Antibody mutations against the molybdopterin synthase sulfur carrier subunit

This site on the molybdopterin synthase sulfur carrier subunit from Hyphomicrobiales posed a mixed chemical problem. An antibody Fv had to cover nonpolar strand residues, accommodate the carboxylates around them, and hold a C-terminal tail whose last two glycines offered no side chains to grip. All structures and binding effects here were predicted by computation, and none was measured experimentally.

Target sequence: MKIIFFAKIREIIGKEEENIAFPENVRTVNDMLSFLKEYNKIYYNVFENYDFLIACDEELVDMDYNISKTKEIAIFPPVTGG

Starting Fv: VH: QVQLQQSGPGLVKPSGTLSLTCAVSGASVSSDAYHSWVRQSPGRGLEWIGGIHLTKFTSYSPSLKSRVTMSVDQPKNQFSLHLTSVTAADTAVYYCARYWEDGSYWGQGTLVTVSS VL: DIQLTQSPSSLSVSVGDRVTITCRASQAIRNRFAWYQQKPGKAPKLLLYAGSKLQSGVPSRFSGSGSGTDFTLTISSLQPEDFATYYCQHVNHKPFFGGGTKVEIK

Here is the predicted structure of the unmutated complex.
């Protein structure tokens, strides 16, 4: 799975992308976020303390979206309320 | 100063395609911004149609998703709305909007009437 | 999807009154919440973002509060230019608007 970070999220994480092979039990966006929080303390900080949006293969999705066939995930902040 | 200028026909025949363009001046359409279309039927509230984050990450209103496309034309510094198979229920004032950092910028509005 | 229910749908008020408008979300939400003002024939204008932060150029008589599911816009002393319709919005990947609240002169 290729994960791409943009804008403020990229700045905080300190890199543009991450390549991770998720276990079979990571099926939804929520599962992926939980996995990433355990994987790295920087990801824990970002996903706990900052607002973000998620796109799977260029379509914005909610937390229940199934990622089993997803090729790319983009993570970026919402613009203001904005 | 950022400004949004809308263009496109104000009259569309039933079953046709509604097409609107929003020209951005004073900023790049290819920045880290959110570009959106919102409509308002006569005497009614605001309805979010859809948006594009970062020129390519799209989201559309579920009620319109099967009929709507949005796109960015980076050379012309514009973004556009296409809504197919229109009916009288699509008659509304259409607004383009841009969100960047703490700013919200809106076009002037275009009344689009769906009529024979 | 998160639905927003605004109340009241309309208000009749006088200049100088304190005005309170409520927006209820169908699920608990984070601080990605906005308020807009719209006058007839004009595009909406952003008043507040991130729940309570004032947009540049918005008078300090406008304030926002709330958490979880209940969010409030307050106008501390209504001015003549504040007669308008107000909308809430939850800013997410499907940023739906509330139904609106029309603030009218009594």
């Amino acid at each position: 799975m290729k994960i791409i970070f943009f804008a403020k999220i990229r700045e905080i994480i300190g890199k543009e992308e991450e390549n991770i092979a998720f276990p079979e039990n990571v099926r939804t966006v929520n599962d992926m976020l939980s996995f990433l929080k355990e994987y790295n303390k920087i990801y824990y900080n970002v996903f706990e303390n900052y607002d973000f949006l998620i796109a799977c293969d260029e379509e914005l999705v909610d937390m229940d979206y199934n990622i089993s066939k997803t090729k790319e995930i983009a993570i970026f902040p919402p613009v203001t309320g904005g | 100063q950022v400004q949004l200028q809308q263009s496109g026909p104000g009259l569309v025949k039933p079953s046709g395609t509604l097409s609107l363009t929003c020209a951005v001046s004073g900023a790049s359409v290819s920045s880290d911004a959110y570009h959106s279309w919102v409509r308002q039927s006569p005497g009614r509230g605001l309805e979010w149609i859809g948006g594009i984050h970062l020129t390519k990450f799209t989201s559309y209103s579920p009620s319109l998703k099967s009929r709507v496309t949005m796109s960015v034309d980076q050379p012309k510094n514009q973004f556009s709305l296409h809504l197919t198979s229109v009916t009288a229920a699509d008659t509304a004032v259409y607004y383009c909007a841009r969100y960047w950092e703490d700013g919200s910028y809106w076009g002037q509005g275009t009344l689009v009437t769906v009529s024979s | 999807d998160i639905q927003l229910t605004q109340s009241p749908s309309s208000l009749s008020v006088s200049v100088g009154d304190r005005v309170t408008i409520t927006c209820r979300a169908s699920q608990a939400i984070r601080n990605r919440f906005a308020w807009y003002q719209q006058k007839p024939g004009k595009a909406p204008k952003l008043l507040l973002y991130a729940g309570s932060k004032l947009q540049s150029g918005v008078p300090s008589r406008f304030s926002g509060s709330g958490s979880g599911t209940d969010f409030t816009l307050t106008i501390s002393s209504l001015q003549p230019e504040d007669f308008a319709t107000y909308y809430c919005q939850h800013v997410n990947h499907k940023p739906f608007f509330g139904g609106g609240t029309k603030v009218e002169i009594k």

Antibody residues are marked HC (heavy chain) or LC (light chain) and numbered sequentially along each chain. Unmarked residues belong to the target.

1. HC D32→E left predicted binding essentially unchanged. The aspartate had only grazed A7 and V79, whereas the longer glutamate rested against A7. That contact brought no clear advantage, so the starting design remained the current lead.

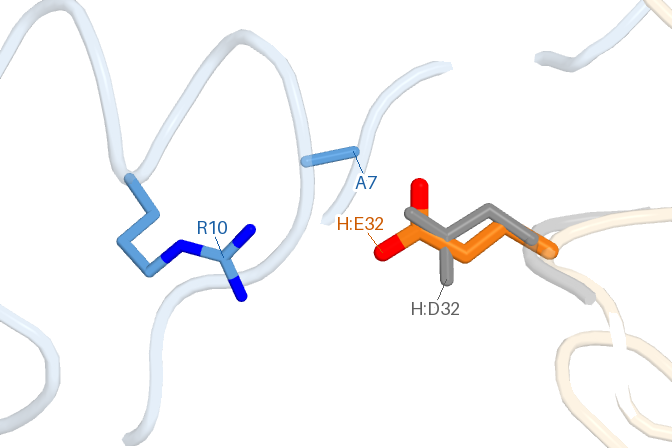
HC D32→E near target A7 and R10, with the old side chain gray, the new one orange and target residues blue. These views use one predicted model apiece and draw its polar contacts as dashes; the text counts only contacts that most of the models share.

2. HC Y99→F with LC R32→L improved predicted binding, and both mutations entered the current lead. The leucine gave up a salt bridge to D51 but still lay against it and reached the nonpolar ring of P78. HC F99 only brushed V79, where tyrosine had contacted V79 and G81, while HC E101 gained a backbone hydrogen bond with G82. Neither mutation could be credited separately.

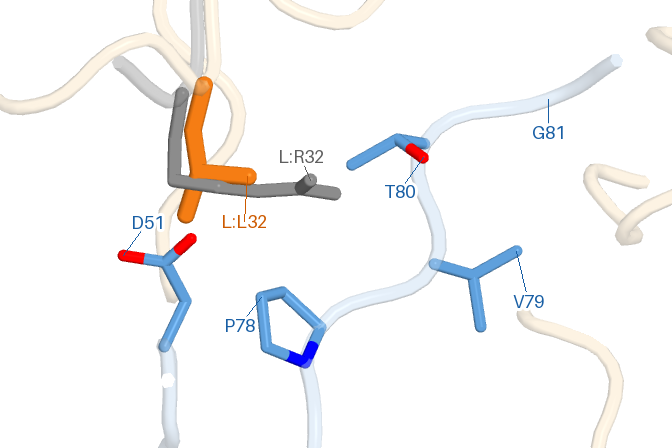
LC R32→L beside target D51 and P78 through G81.

3. HC F57→Y came out ahead in the prediction and was kept. Both rings sat against F6, A55, E58, A74 and F76, so the contacts did not explain the gain. The hydroxyl may have suited the boundary between this nonpolar patch and its acidic rim.

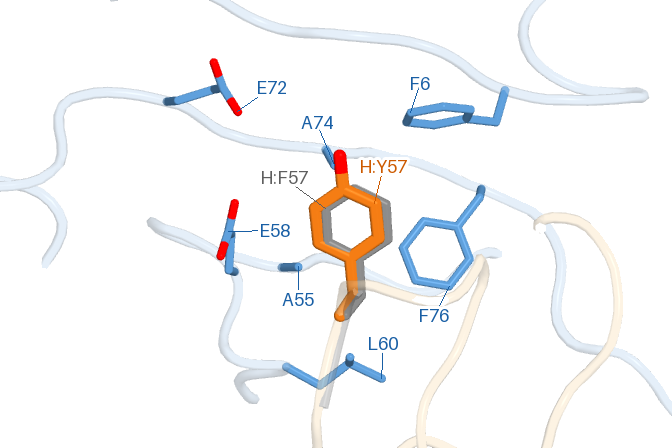
HC F57→Y among target F6, A55, E58, A74 and F76.

4. Combining HC Y34→K, HC W100→D and LC H93→L reduced predicted binding, and the mutant was dropped. HC K34 retained V79 and added G82, HC D100 made a backbone hydrogen bond with T80, and LC L93 kept histidine's neighbors L60, V61 and D62. Placing two new charges near the tail may have cost more than the added contacts returned, although no mutation was isolated.

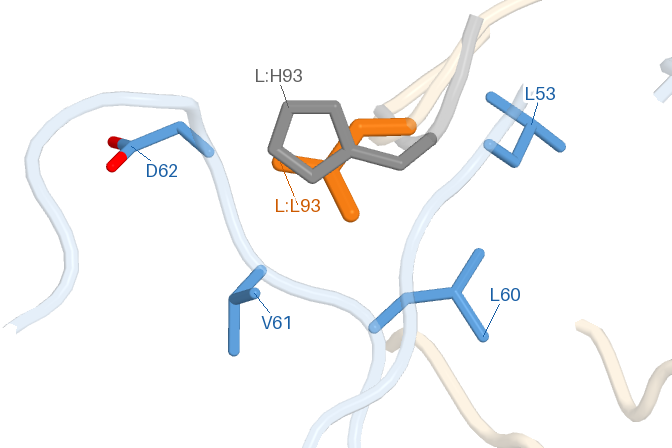
LC H93→L with target L53, L60, V61 and D62.

5. The mutant carrying HC D102→A, LC L32→V and LC Y49→K fell far behind in the prediction. LC Y49 had lain against G81 and G82 and hydrogen-bonded to the G82 backbone, but lysine made no lasting contact. LC V32 touched T80 in place of D51 and P78, and HC A102 lost a faint contact with G82. Losing tyrosine's hold on the tail was one plausible cause.

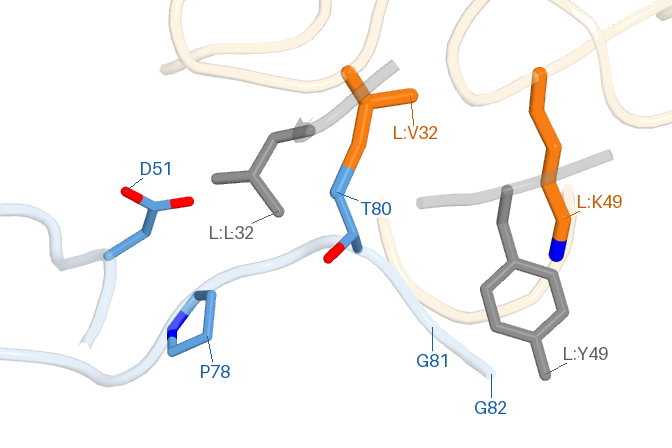
LC L32→V and LC Y49→K with target D51, P78, T80, G81 and G82.

6. With HC K56→R, HC G103→D and LC V91→I, predicted binding improved, and this mutant became the current lead. Lysine had simply rested against E58, whereas arginine's broad guanidinium group formed salt bridges with E58 and E72. Isoleucine turned valine's glancing tail contacts into packing against T80, G81 and G82, and HC Y34 and HC H53 also gained tail contacts. HC D103 had no steady target partner. Charge pairing and fuller packing could both have contributed.

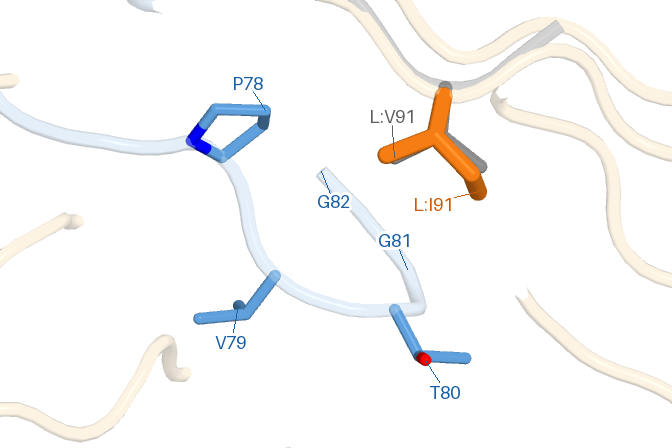
LC V91→I alongside target P78 through G82.

7. HC H53→Y greatly reduced predicted binding. Histidine had touched L60, F76 and G82, while tyrosine touched F76 and V79. HC Y34 also lost G81 and G82, and HC L54 lost F76, suggesting that the larger ring disturbed the surrounding fit.

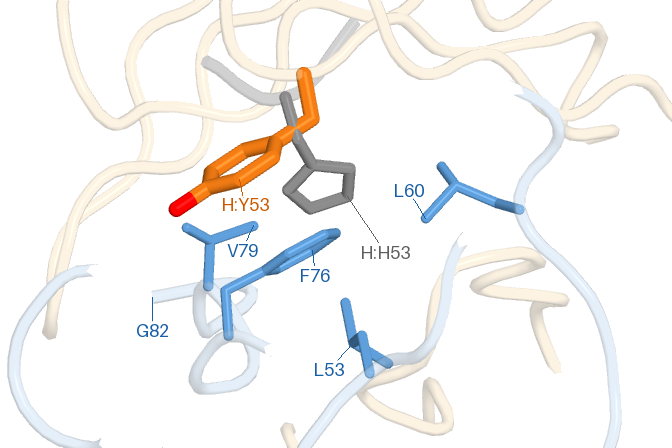
HC H53→Y near target L60, F76, V79 and G82.

8. HC L54→F came out far behind the current lead in the prediction. Leucine and phenylalanine both contacted F6 and F76, leaving the loss unexplained by contacts alone. A rigid, bulkier ring may have fitted that aromatic pair less well.

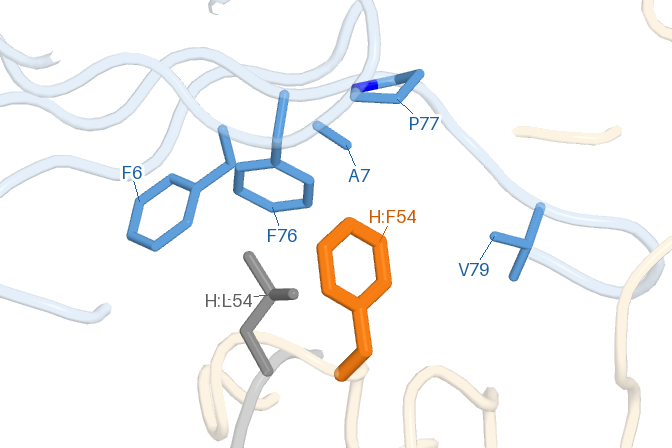
HC L54→F with target F6, A7, F76, P77 and V79.

9. After HC F99→V, predicted binding was reduced. Packing shifted from T80 and G81 to V79 and G81. HC S36, LC Y36 and LC Q89 gained hydrogen bonds to the G82 backbone, but HC Y34, HC H53 and LC L46 each lost a tail contact. The new bonds apparently did not replace the packing that the ring had supported.

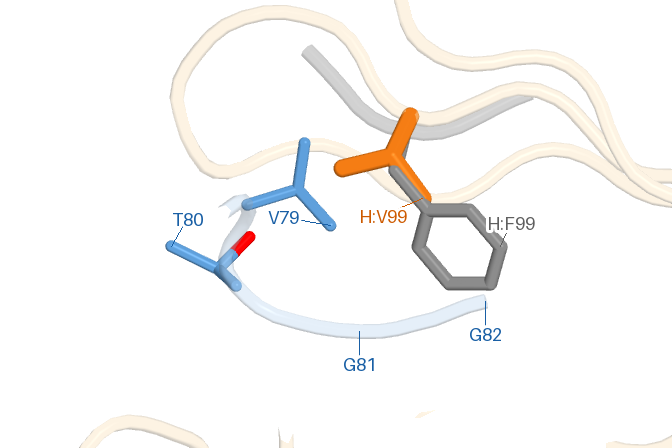
HC F99→V beside target V79 through G82.

10. LC R30→L also came out behind in the prediction. Arginine had formed a salt bridge with D51, which the neutral leucine scarcely reached, and LC Q89 lost contact with G81. The missing charge pair was the likeliest reason.

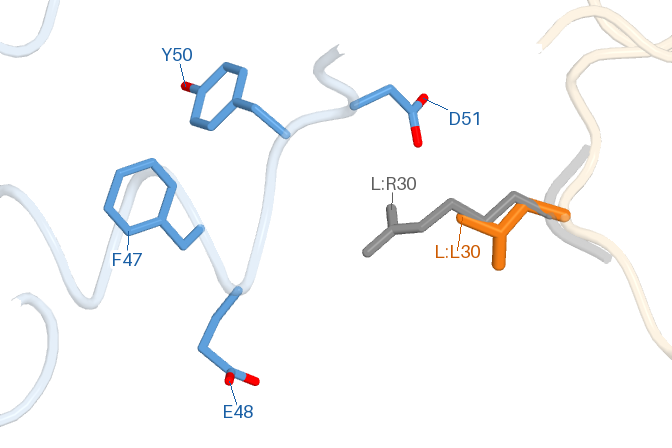
LC R30→L near target F47, E48, Y50 and D51.

11. LC H93→K reduced predicted binding. Lysine preserved the packing against L60, V61 and D62 and replaced histidine's hydrogen bond to D62 with a salt bridge. The contacts showed no obvious defect, but a compact ring may have served better than a flexible chain whose charge is costly to remove from water.

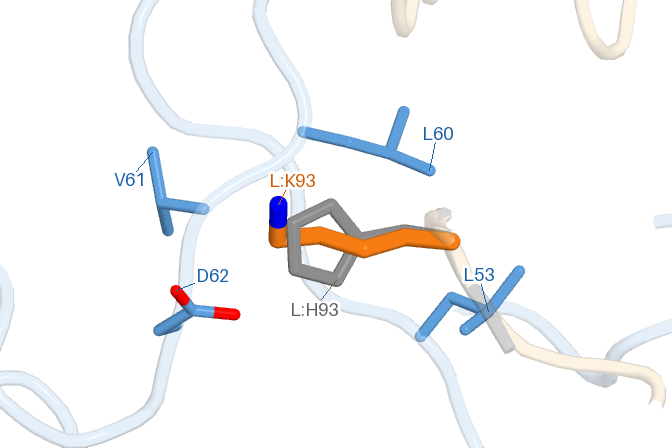
LC H93→K beside target L60, V61 and D62.

12. Together, HC T58→L, HC F99→E and HC E101→L put the mutant far behind in the prediction. HC L58 retained the backbone hydrogen bonds with E58 and L60, and HC L101 gained one with V79. HC E99, however, lost the packing on T80 and G81, while HC Y34 and HC H53 lost their glycine contacts. A carboxylate in place of the ring was a plausible cause, though not an isolated one.

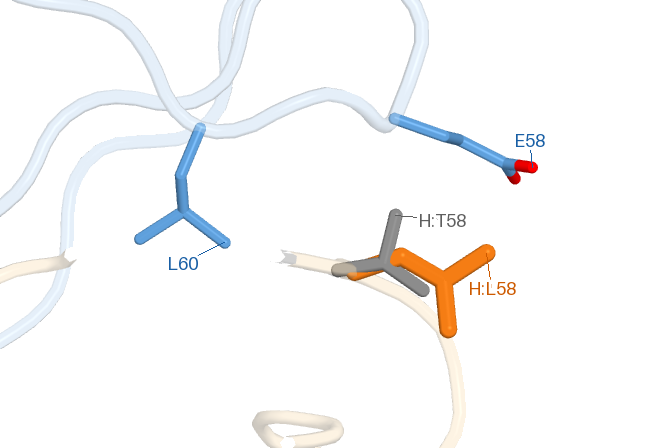
HC T58→L next to target E58 and L60.

13. Pairing HC Y57→F with LC R30→K sharply reduced predicted binding. Phenylalanine kept tyrosine's partners and added L60, but lysine failed to maintain arginine's salt bridge to D51 despite its equal charge. The first mutation reversed the gain of mutant 3, and the second removed the same bridge as mutant 10, so both probably contributed.

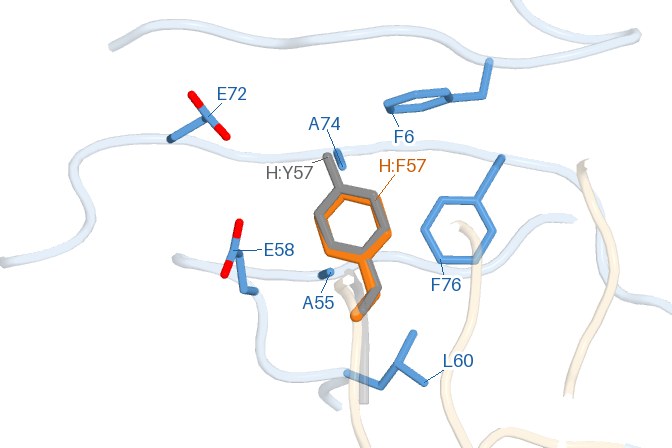
HC Y57→F among target F6, A55, E58, L60, A74 and F76.

14. The combination of HC D32→E, HC E101→N and LC N92→E trailed the current lead in the prediction. HC E32 gained contact with A7 and a salt bridge to R10. HC N101 lost faint contacts with V79 and T80, LC E92 only skimmed L53, and HC H53 and LC P95 each lost a tail contact. Since HC D32→E had been neutral in the starting design, the other two mutations were the likelier causes.

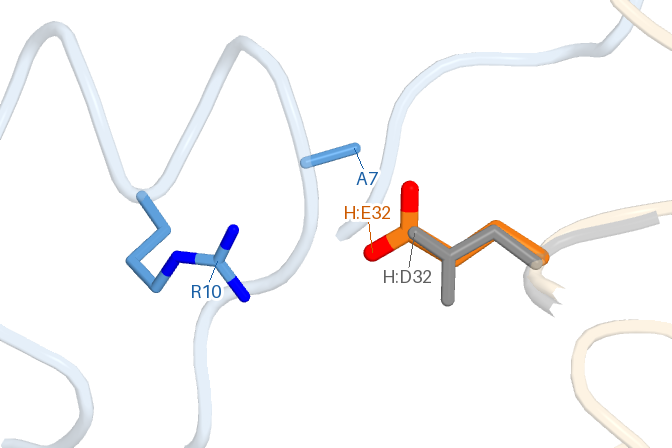
HC D32→E with target A7 and R10.

15. LC P95→R lowered predicted binding. Proline had nestled against G81 and G82, while arginine kept the G82 contact and hydrogen-bonded to the G81 backbone. HC F99 shifted its tail contacts, and HC Y34 and HC H53 each lost one, suggesting that the long side chain unsettled the tail.

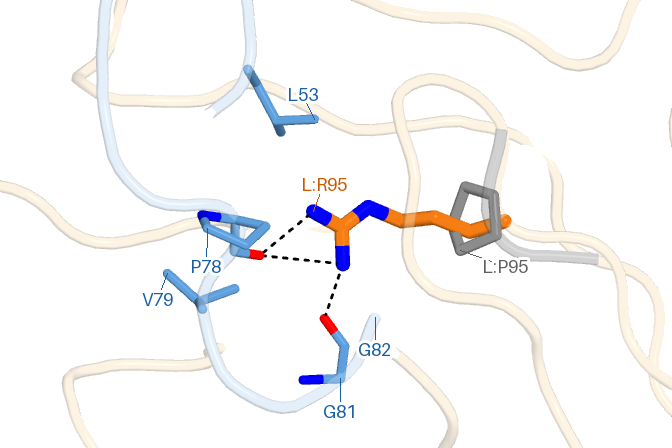
LC P95→R near target L53, P78, V79, G81 and G82.

16. HC L54→F plus LC H93→K came out far behind in the prediction. Phenylalanine now reached A7, P77 and V79 as well as F6 and F76. Lysine formed a salt bridge with D62 but lost histidine's packing, and HC H53 lost L60 and G82. Two separately unfavorable mutations did not rescue each other.

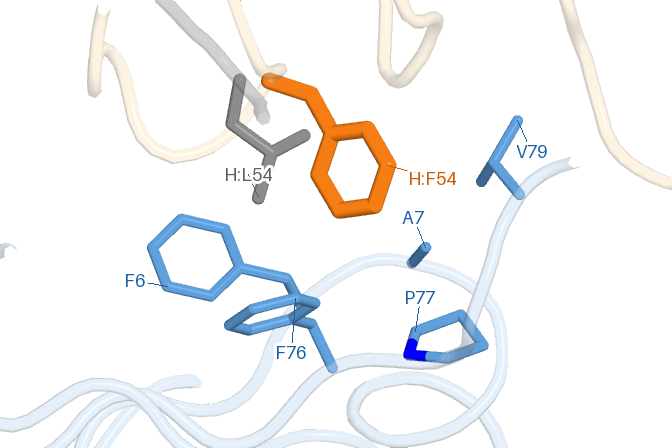
HC L54→F beside target F6, A7, F76, P77 and V79.

Mutant 6 was the best design overall, with greatly improved predicted binding over the start and a confidently modelled interface. It carried HC K56→R, HC F57→Y, HC Y99→F, HC G103→D, LC R32→L and LC V91→I.

Final Fv: VH: QVQLQQSGPGLVKPSGTLSLTCAVSGASVSSDAYHSWVRQSPGRGLEWIGGIHLTRYTSYSPSLKSRVTMSVDQPKNQFSLHLTSVTAADTAVYYCARFWEDDSYWGQGTLVTVSS VL: DIQLTQSPSSLSVSVGDRVTITCRASQAIRNLFAWYQQKPGKAPKLLLYAGSKLQSGVPSRFSGSGSGTDFTLTISSLQPEDFATYYCQHINHKPFFGGGTKVEIK

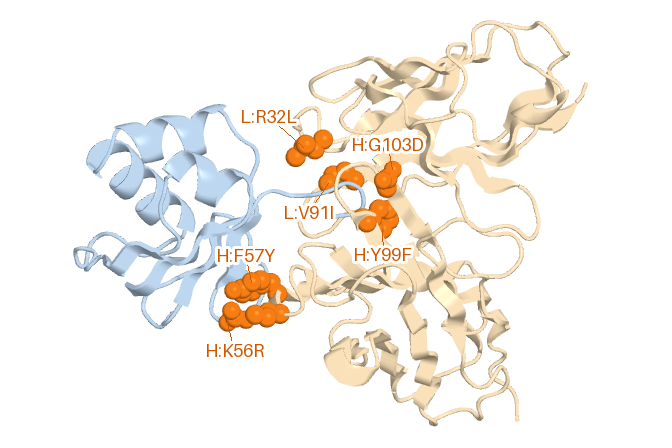
The final complex, with the target pale blue, the binder pale orange and side chains that differ from the start as orange spheres.

On the target's strand face, the predictions favored closely fitted side chains: a compact HC H53, an aliphatic HC L54 and an aromatic HC Y57 with its hydroxyl, together covering F6, F76 and their neighbors. HC T58 added backbone hydrogen bonds with E58 and L60. At the acidic rim they favored particular partners, namely arginine at LC 30 for D51 and histidine at LC 93 for D62. Arginine at HC 56 paired with E58 and E72, although it was tested only in combination.

Around the tail, the predictions favored aromatic and nonpolar packing from HC Y34, HC F99, LC I91 and LC P95. They disfavored larger rings at HC 53 and HC 54, a small side chain at HC 99, lysine as a stand-in at LC 93 and probably LC 30, and charged replacements for the residues enclosing the tail. Extra hydrogen bonds or salt bridges generally did not improve predicted binding when that packing was disturbed.